Client: Which surface of the target does this antibody Fv cover? The target is the RNA polymerase sigma-D factor from Clostridium.

Target: MTLKEKDKLKEEVVKKYIPLVKYIASRVIIGKTKYVEYEDLVGYGMVGLMDALEKFDESKGMKFSSYASIRIKGSMIDELRKNSPISKGAMDKLNK

Starting design: VH: DVQLQESGPGLVKPSQSLSLTCTVTGYSITRVLFLNWIRQFPGNKLEWMGYIFKYGLTFYNPSLKSRISITRDTSKNQFFLQLNSVTTEDTATYYCAIKIGIKHYWGQGTLVTVSA VL: DIVLTQSPTIMSVSPGEKVTLTCSASSSLKHSRIYWYQQKPGSSPKVWIYSTSNLASGVPARFSGSGSGTSYSLTISSMEAEDAASYFCLQPNFEYTTFGGGTKLELK

Predicted complex (target, then binder):
């Protein structure tokens, strides 16, 4: 399998999971619209999804969608923390 | 300060390819999620053409999908538009645009005329 | 895909009058919010209102944005000469961004 074919397969898998990323973003954005745009959260979540694809270990018995959900949300929260005037503690409250 | 500048030929013949460069200064494009191309037709209508997402994934307007390619060169802090098989209907002012947080940055725009 | 309709295409308003520009979406925009751009002749568009109701930096307080579902508006409480420009709504989407057709606001 060439690098080009491998990249195209990744692209197909990533695009399949866009709806999951959008759903997680819709939950994370609540109460934060002055600090972050929804589409930026989707973008941050897509970064988390791409990282999940590279690091997923099926031998641990977790479904990819469950693993990816954790990585997607974590990536969104990490980027919010970098760009928010709100303290880490306050941000953690908003994300519950 | 962050600035974007479009460059490329202002005149392209029908059936040829349109190629433009966006040069970004004041900010690394590796830190930007979405590197956009937008065009504005005579009569002022705006059309989003597409973007290249961080790590190279691309999303295009379906009306252009078979003809458009967006690429980038992070070492030059540039990104590029190629539009193939142009017609006179592709005559427009072409803009590149990015977002950094809630701030939106657009280039000045470059007029591309498609004419025989 | 979502279609954004702005009407009227041209609006003429006297100084001091209230202005309301509308943007209608073909389907509800629950998670993506409307943005408004202002464009003057010879310049690129500038973000004016983001996420439906937030004014961009430097935008005068006489501007406001509102709306939900399929109906959105940009309001100027009292028209000033400098407000004459074209105004575009847009709906960003991760996979596809849509622009409204624009309203040209003229001083009467």
């Amino acid at each position: 399998m060439t690098l080009k074919e491998k990249d195209k397969l990744k692209e197909e898998v990533v695009k399949k999971y866009i709806p999951l990323v959008k759903y997680i973003a819709s939950r994370v954005i609540i109460g934060k619209t002055k600090y972050v745009e929804y589409e930026d959260l989707v973008g941050y979540g897509m970064v988390g999804l791409m990282d999940a694809l590279e690091k997923f270990d099926e031998s641990k018995g977790m479904k990819f969608s469950s693993y990816a959900s954790i990585r997607i949300k974590g990536s969104m929260i990490d980027e919010l923390r970098k760009n928010s005037p709100i303290s880490k503690g306050a941000m953690d409250k908003l994300n519950k | 300060d962050v600035q974007l500048q479009e460059s490329g030929p202002g005149l392209v013949k029908p059936s040829q390819s349109l190629s433009l460069t966006c040069t970004v200064t004041g900010y690394s494009i590796t830190r930007v999620l979405f590197l956009n191309w937008i065009r504005q037709f005579p009569g002022n209508k705006l059309e989003w053409m597409g973007y290249i997402f961080k790590y190279g994934l691309t999303f295009y307007n379906p009306s252009l999908k078979s003809r458009i390619s967006i690429t980038r060169d992070t070492s030059k802090n540039q990104f590029f538009l190629q539009l193939n098989s142009v017609t006179t209907e592709d005559t427009a002012t072409y803009y590149c645009a990015i977002k950094i947080g809630i701030k939106h940055y657009w280039g000045q725009g470059t007029l591309v005329t498609v004419s025989a | 895909d979502i279609v954004l309709t702005q009407s009227p295409t041209i609006m003429s308003v006297s100084p001091g009058e209230k202005v309301t520009l509308t943007c209608s979406a073909s389907s509800s925009l629950k998670h993506s919010r409307i943005y408004w751009y202002q464009q003057k002749p010879g310049s690129s568009p500038k973000v004016w209102i983001y996420s439906t109701s937030n004014l961009a930096s430097g935008v005068p307080a006489r501007f406001s944005g509102s709306g939900s579902g399929t109906s959105y508006s940009l309001t100027i409480s009292s028209m000033e000469a400098e407000d004459a420009a074209s105004y575009f709504c847009l709906q960003p989407n991760f996979e596809y961004t849509t622009f409204g057709g624009g309203t040209k606001l003229e001083l009467k």

Consultant: It covers a mostly helical face, where a hydrophobic patch lies beside an acidic cluster and a loop. Every structure and binding change discussed here is a computed prediction, unconfirmed by experiment. HC and LC mark the antibody's heavy and light chains, and residues without a prefix are the target's. Numbering is sequential along each chain.

Client: How does HC F34L + HC L57H fare? HC Phe34 rests on Glu39, and HC Leu57 on Glu11 and Lys15.

Consultant: Predicted affinity falls. HC Leu34 makes no lasting contact, HC His57 shifts to Met50, and other residues lose packing on Lys15, Asp40 and Gly43. A generally looser fit may be responsible.

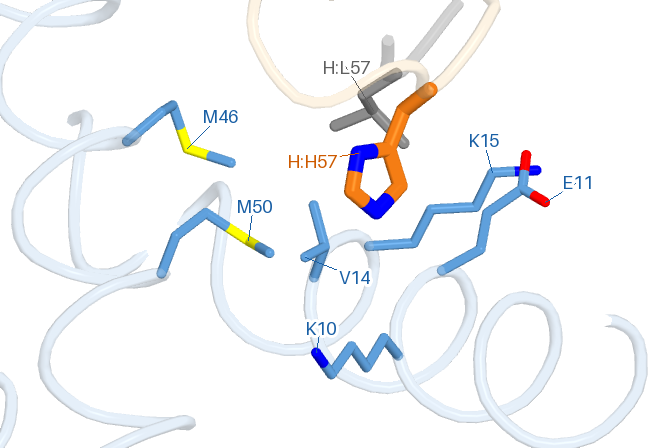
HC L57H near Glu11, Lys15 and Met50, with the old side chain gray, the new one orange and target residues blue. The close-ups each come from a single predicted structure, whose polar contacts are dashed; the text counts only contacts that most of the models share.

Client: What about HC F59M + LC F94Y? HC Phe59 touches Lys15 and Ile18. LC Phe94 covers Ile18, Val42, Gly43 and Met46, with a backbone hydrogen bond to Glu39.

Consultant: The calculation disfavors it. HC Met59 disengages, while LC Tyr94 lies against Glu39, Val42 and Gly43 but leaves Ile18 and Met46. Reduced hydrophobic coverage is the likely cost.

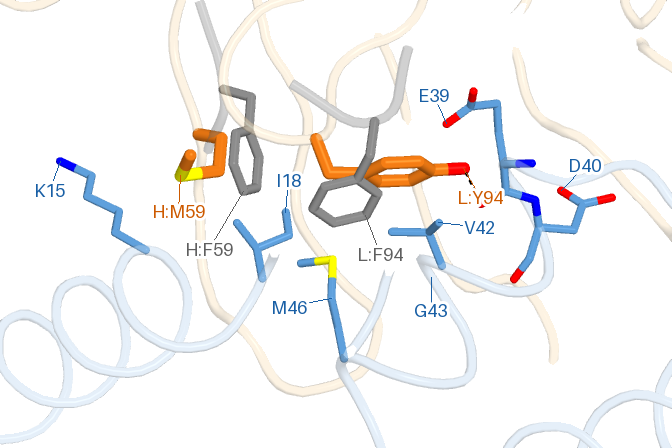
LC F94Y and HC F59M beside Lys15, Ile18, Val42 and Met46.

Client: And HC L33Y + HC F53N? HC Leu33 meets Asp40, Gly43 and Tyr44, and HC Phe53, in CDR-H2, covers Gly43 and Met46.

Consultant: Predicted binding is weaker. HC Tyr33 reaches Val47 and hydrogen-bonds to Glu79, but HC Asn53 has no stable partner. A short polar amide probably cannot replace a ring lying over the flat spot that glycine leaves on a helix.

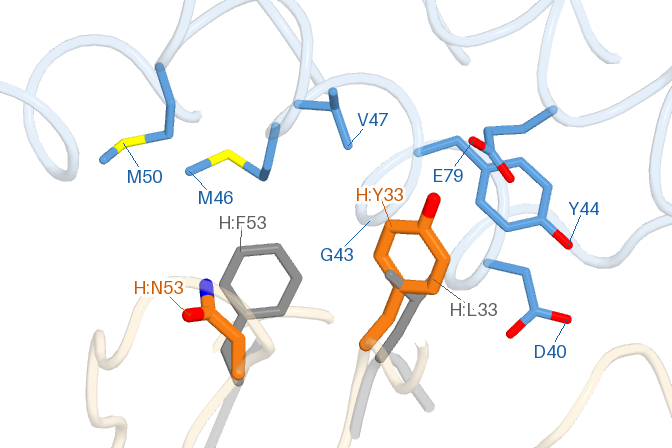
HC L33Y and HC F53N with Gly43, Tyr44, Met46 and Glu79.

Client: Take HC L57F + HC I102T. HC Leu57 contacts Glu11 and Lys15, while HC Ile102, in CDR-H3, only grazes Lys34, Tyr35 and Glu37.

Consultant: Predicted affinity is about the same, so the parent sequence stays. HC Phe57 moves onto Val14 and Met50, HC Thr102 meets Tyr35, and LC Ser32 loses its bond to Glu39. Gains and losses may cancel.

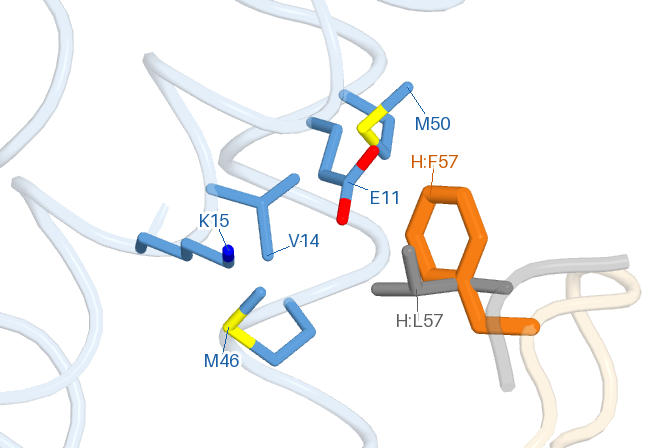
HC L57F among Glu11, Val14, Lys15 and Met50.

Client: What of LC S32R + LC Y35D? LC Ser32 hydrogen-bonds to Glu39, and LC Tyr35 both leans on and bonds to Glu37.

Consultant: It is roughly level by the score and is not kept. LC Arg32 lies against Tyr38, while LC Asp35 puts a negative charge near Glu37. New loop contacts from LC Tyr50 and LC Asn54 may offset that repulsion.

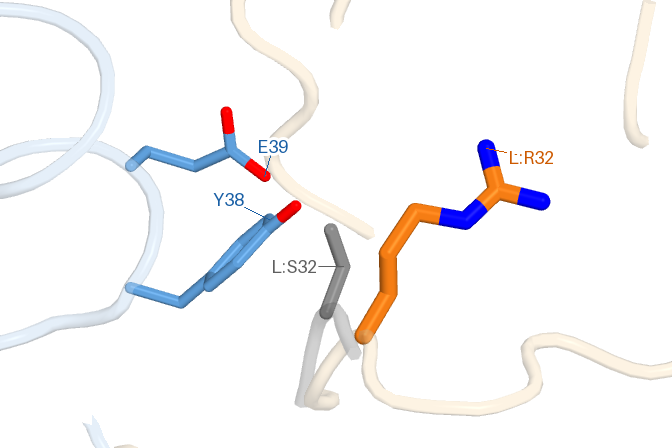
LC S32R beside Tyr38 and Glu39.

Client: How about HC G101R + LC S32D? HC Gly101 hardly reaches Glu37 and Asp40, and LC Ser32 has that bond to Glu39.

Consultant: Predicted affinity rises, and this becomes the parent sequence. HC Arg101 rests on Asn83 and bonds to its backbone, while LC Asp32 holds no contact. LC Tyr50 and LC Asn54 engage the loop, but they also do so in both neutral mutants. Reaching Asn83 is thus the likelier benefit, though neither mutation is tested alone.

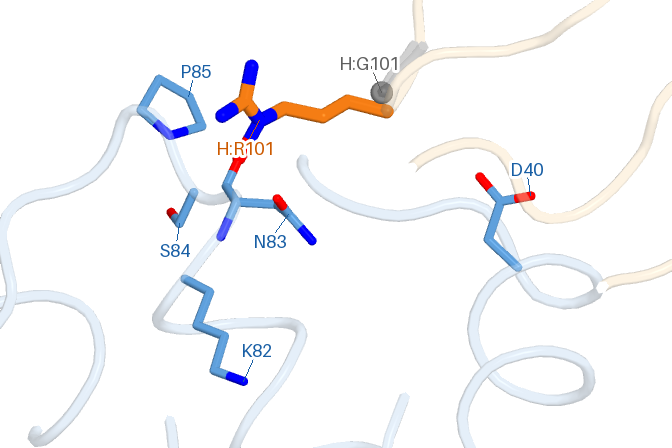
HC G101R with Asp40, Lys82 and Asn83.

Client: What does HC L33F + HC F59W do? HC Leu33 sits on Asp40, Gly43 and Tyr44, and HC Phe59 on Lys15 and Ile18.

Consultant: Predicted binding hardly changes, and the parent sequence stands. HC Phe33 trades Asp40 for Val47 and Glu79, while HC Trp59 keeps only Ile18. The added bulk seems to bring no net advantage.

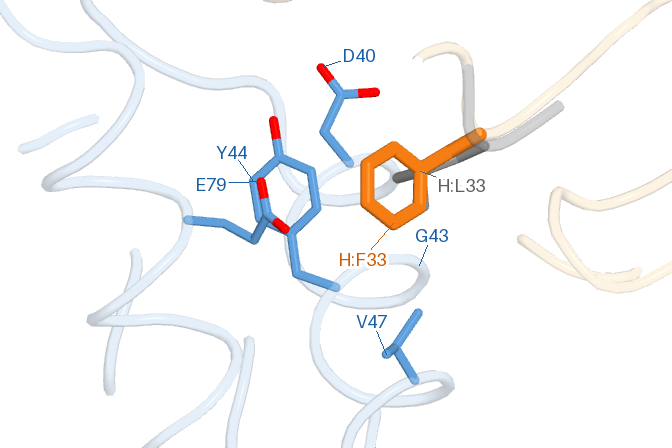
HC L33F near Gly43, Tyr44, Val47 and Glu79.

Client: Consider HC Y55P + HC K99L + LC N54G. HC Tyr55 covers Val47 and Met50, HC Lys99 forms salt bridges with Glu37, Glu39 and Asp40, and LC Asn54 touches Lys34 and bonds to the Thr33 backbone.

Consultant: This mutant is inferior by the score. HC Pro55 keeps both partners, but HC Leu99 and LC Gly54 lose theirs. Removing the positive charge facing the acidic cluster is a plausible cause, although the other mutations may contribute.

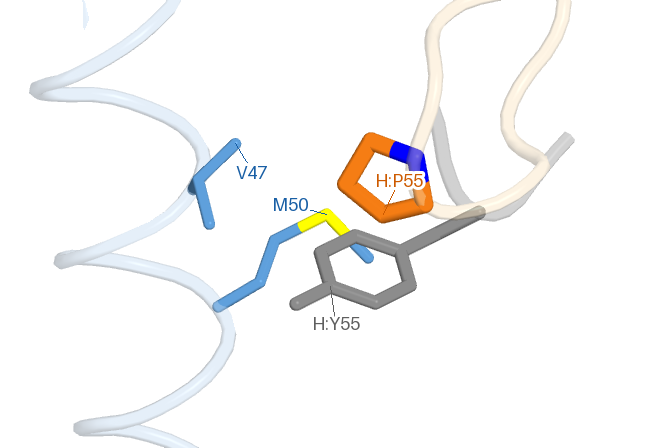
HC Y55P beside Val47 and Met50.

Client: And HC F53R + HC K99R? HC Phe53 lies over Gly43 and Met46, and HC Lys99 pairs with the acidic cluster.

Consultant: Predicted affinity falls sharply. HC Arg53 retains only Met46, and HC Arg99 bridges Glu37 and Asp40 but not Glu39. Placing a charge on the hydrophobic patch is probably costly, but this pair cannot separate the two effects.

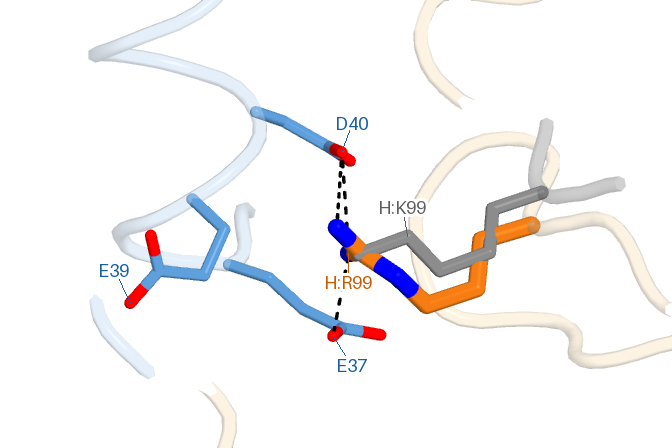
HC K99R with Glu37, Glu39 and Asp40.

Client: What about HC F53L + HC I102M + LC F94H? HC Phe53 covers Gly43 and Met46, HC Ile102 skims the loop from Lys34 to Glu37, and LC Phe94 contacts Ile18, Val42 and Met46.

Consultant: It is disfavored by the calculation. HC Met102 settles on Val36 and Glu37, but HC Leu53 gives up Gly43, LC His94 gives up Ile18, and LC Tyr50 releases Lys34. Those losses apparently outweigh the gain.

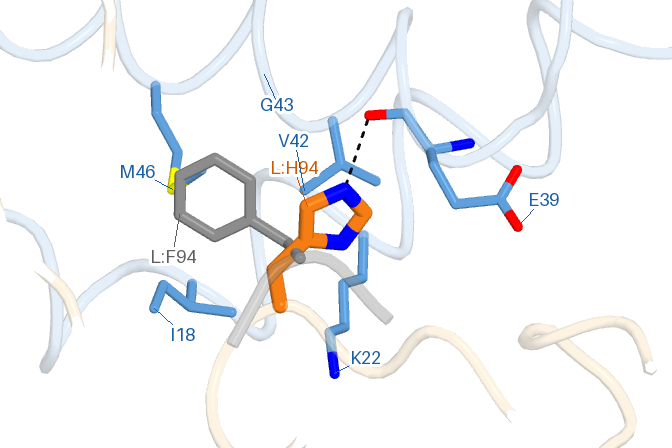
LC F94H near Ile18, Val42 and Met46.

Client: How does HC K99R + HC I102L + LC R33F compare? HC Lys99 bridges the acidic cluster, HC Ile102 brushes the loop, and LC Arg33 touches Tyr38.

Consultant: Predicted binding is stronger, and all three mutations enter the parent sequence. HC Leu102 fits against Tyr35, Val36 and Glu37, LC Phe33 spans Ile29, Thr33 and Tyr38, and HC Arg99 bridges Glu37 and Asp40. Better packing around the loop is the likely gain. Since HC K99R is tolerated here, HC F53R looks more responsible for the earlier sharp fall.

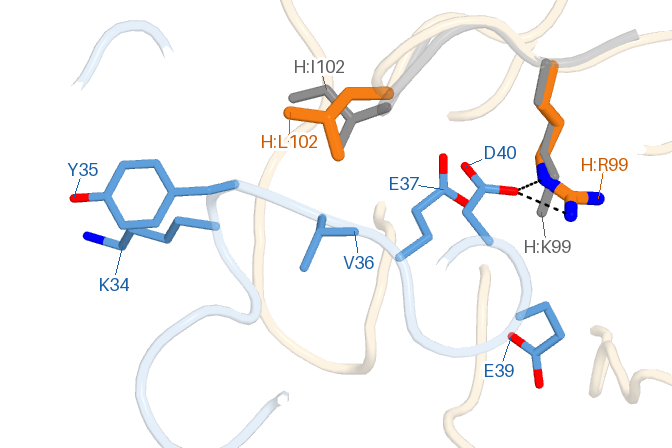
HC K99R and HC I102L beside Tyr35, Val36, Glu37 and Asp40.

Client: Take HC L33V + HC L102Y. HC Leu33 meets Asp40, Gly43 and Tyr44, and HC Leu102 meets Tyr35, Val36 and Glu37.

Consultant: The calculation strongly disfavors it. HC Val33 loses Asp40 and HC Phe53 slips off Gly43, yet HC Tyr102 adds Lys34 and bonds to the backbone of Tyr35 and Val36. Valine may be too short or the ring too bulky, but the contacts do not explain so large a drop.

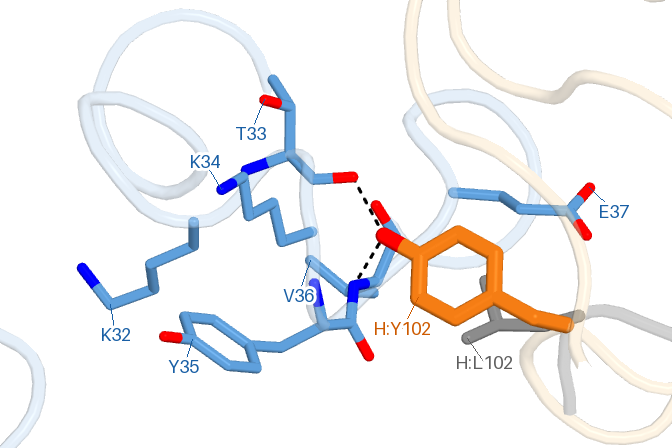
HC L102Y along Lys34, Tyr35, Val36 and Glu37.

Client: What of HC Y55L + LC F94T? HC Tyr55 covers Val47 and Met50 and now bonds to Asp51. LC Phe94 touches Ile18, Val42 and Met46.

Consultant: This mutant is superior by the score and becomes the parent sequence. HC Leu55 keeps Val47 and Met50, and LC Thr94 keeps Val42 and Met46. Both shed contacts, but HC Phe34 shifts from Glu39 to Gly43, HC Phe53 gains Val47 and HC Phe59 gains Lys15. The smaller side chains may let these rings settle closer.

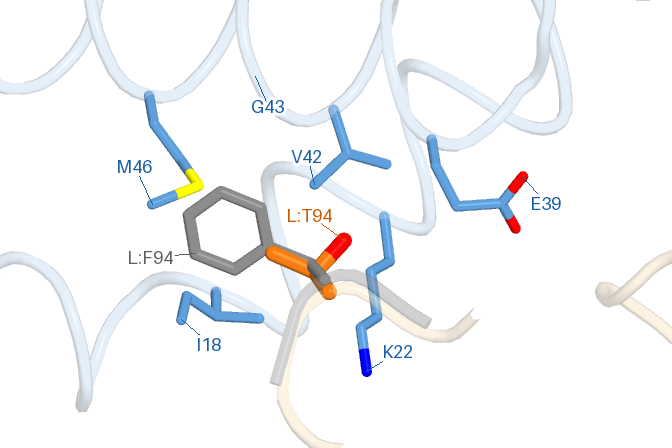
LC F94T with Ile18, Val42 and Met46.

Client: And HC L57N + HC R99K + HC L102R? HC Leu57 rests on Glu11 and Val14, HC Arg99 pairs with Glu37 and Asp40, and HC Leu102 lines Tyr35 through Glu37.

Consultant: Predicted binding weakens. HC Asn57 only grazes Val14, although HC Lys99 regains Glu39 and HC Arg102 bonds to the backbone of Lys34 and Tyr35. The new polar contacts probably fail to repay the lost leucine packing.

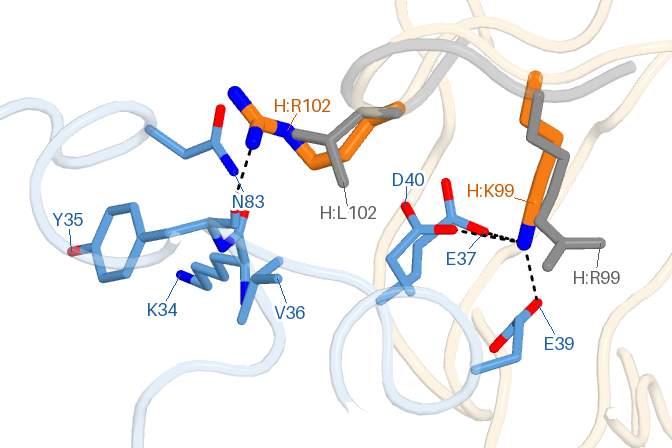
HC L102R and HC R99K near Lys34, Tyr35, Glu37, Glu39 and Asp40.

Client: How about HC F53V + HC L102F? HC Phe53 covers Gly43, Met46 and Val47, and HC Leu102 still lines Tyr35 through Glu37.

Consultant: Predicted binding is far weaker. HC Val53 reaches only Met46, and HC Phe102 adds Lys34 while LC Tyr50 loses it. Uncovering the helix, crowding the loop or both could be responsible.

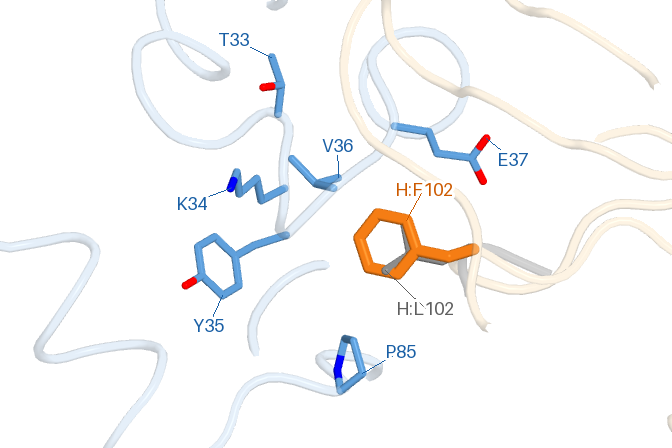
HC L102F along Lys34, Tyr35, Val36 and Glu37.

Client: Which design comes out best overall?

Consultant: The one carrying HC Y55L + HC K99R + HC G101R + HC I102L + LC S32D + LC R33F + LC F94T. Its predicted binding is far stronger than the starting design's, and its interface is modelled with confidence.

Final design: VH: DVQLQESGPGLVKPSQSLSLTCTVTGYSITRVLFLNWIRQFPGNKLEWMGYIFKLGLTFYNPSLKSRISITRDTSKNQFFLQLNSVTTEDTATYYCAIRIRLKHYWGQGTLVTVSA VL: DIVLTQSPTIMSVSPGEKVTLTCSASSSLKHDFIYWYQQKPGSSPKVWIYSTSNLASGVPARFSGSGSGTSYSLTISSMEAEDAASYFCLQPNTEYTTFGGGTKLELK

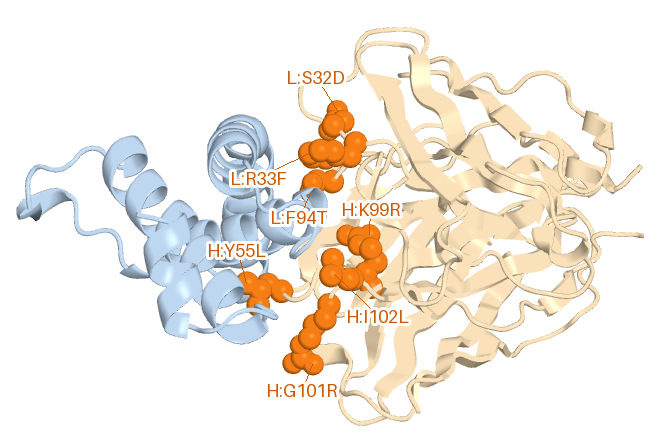
The final complex, with the target pale blue, the binder pale orange and side chains that differ from the start as orange spheres.

Client: So what does this target want from a binder?

Consultant: The mutations all come in groups, so individual preferences are inferences. On the hydrophobic patch, the predictions favor HC Phe53 over Gly43, Met46 and Val47, and every mutant replacing it does worse. Around it they favor nonpolar HC Leu33, HC Phe34, HC Leu55, HC Leu57 and HC Phe59, with compact LC Thr94.

They also favor a positive charge at HC position 99 facing Glu37 and Asp40, HC Arg101 reaching Asn83, and hydrophobic HC Leu102 and LC Phe33 against the loop. Hydrogen bonds from HC His104 and LC Tyr35 to Glu37, and the LC Glu95 salt bridge to Lys22, complete the polar contacts in and around that core.

The predictions argue against neutralizing HC position 99, or placing polar side chains at HC position 57, polar rings at LC position 94 or aromatic rings at HC position 102, even when those rings add contacts.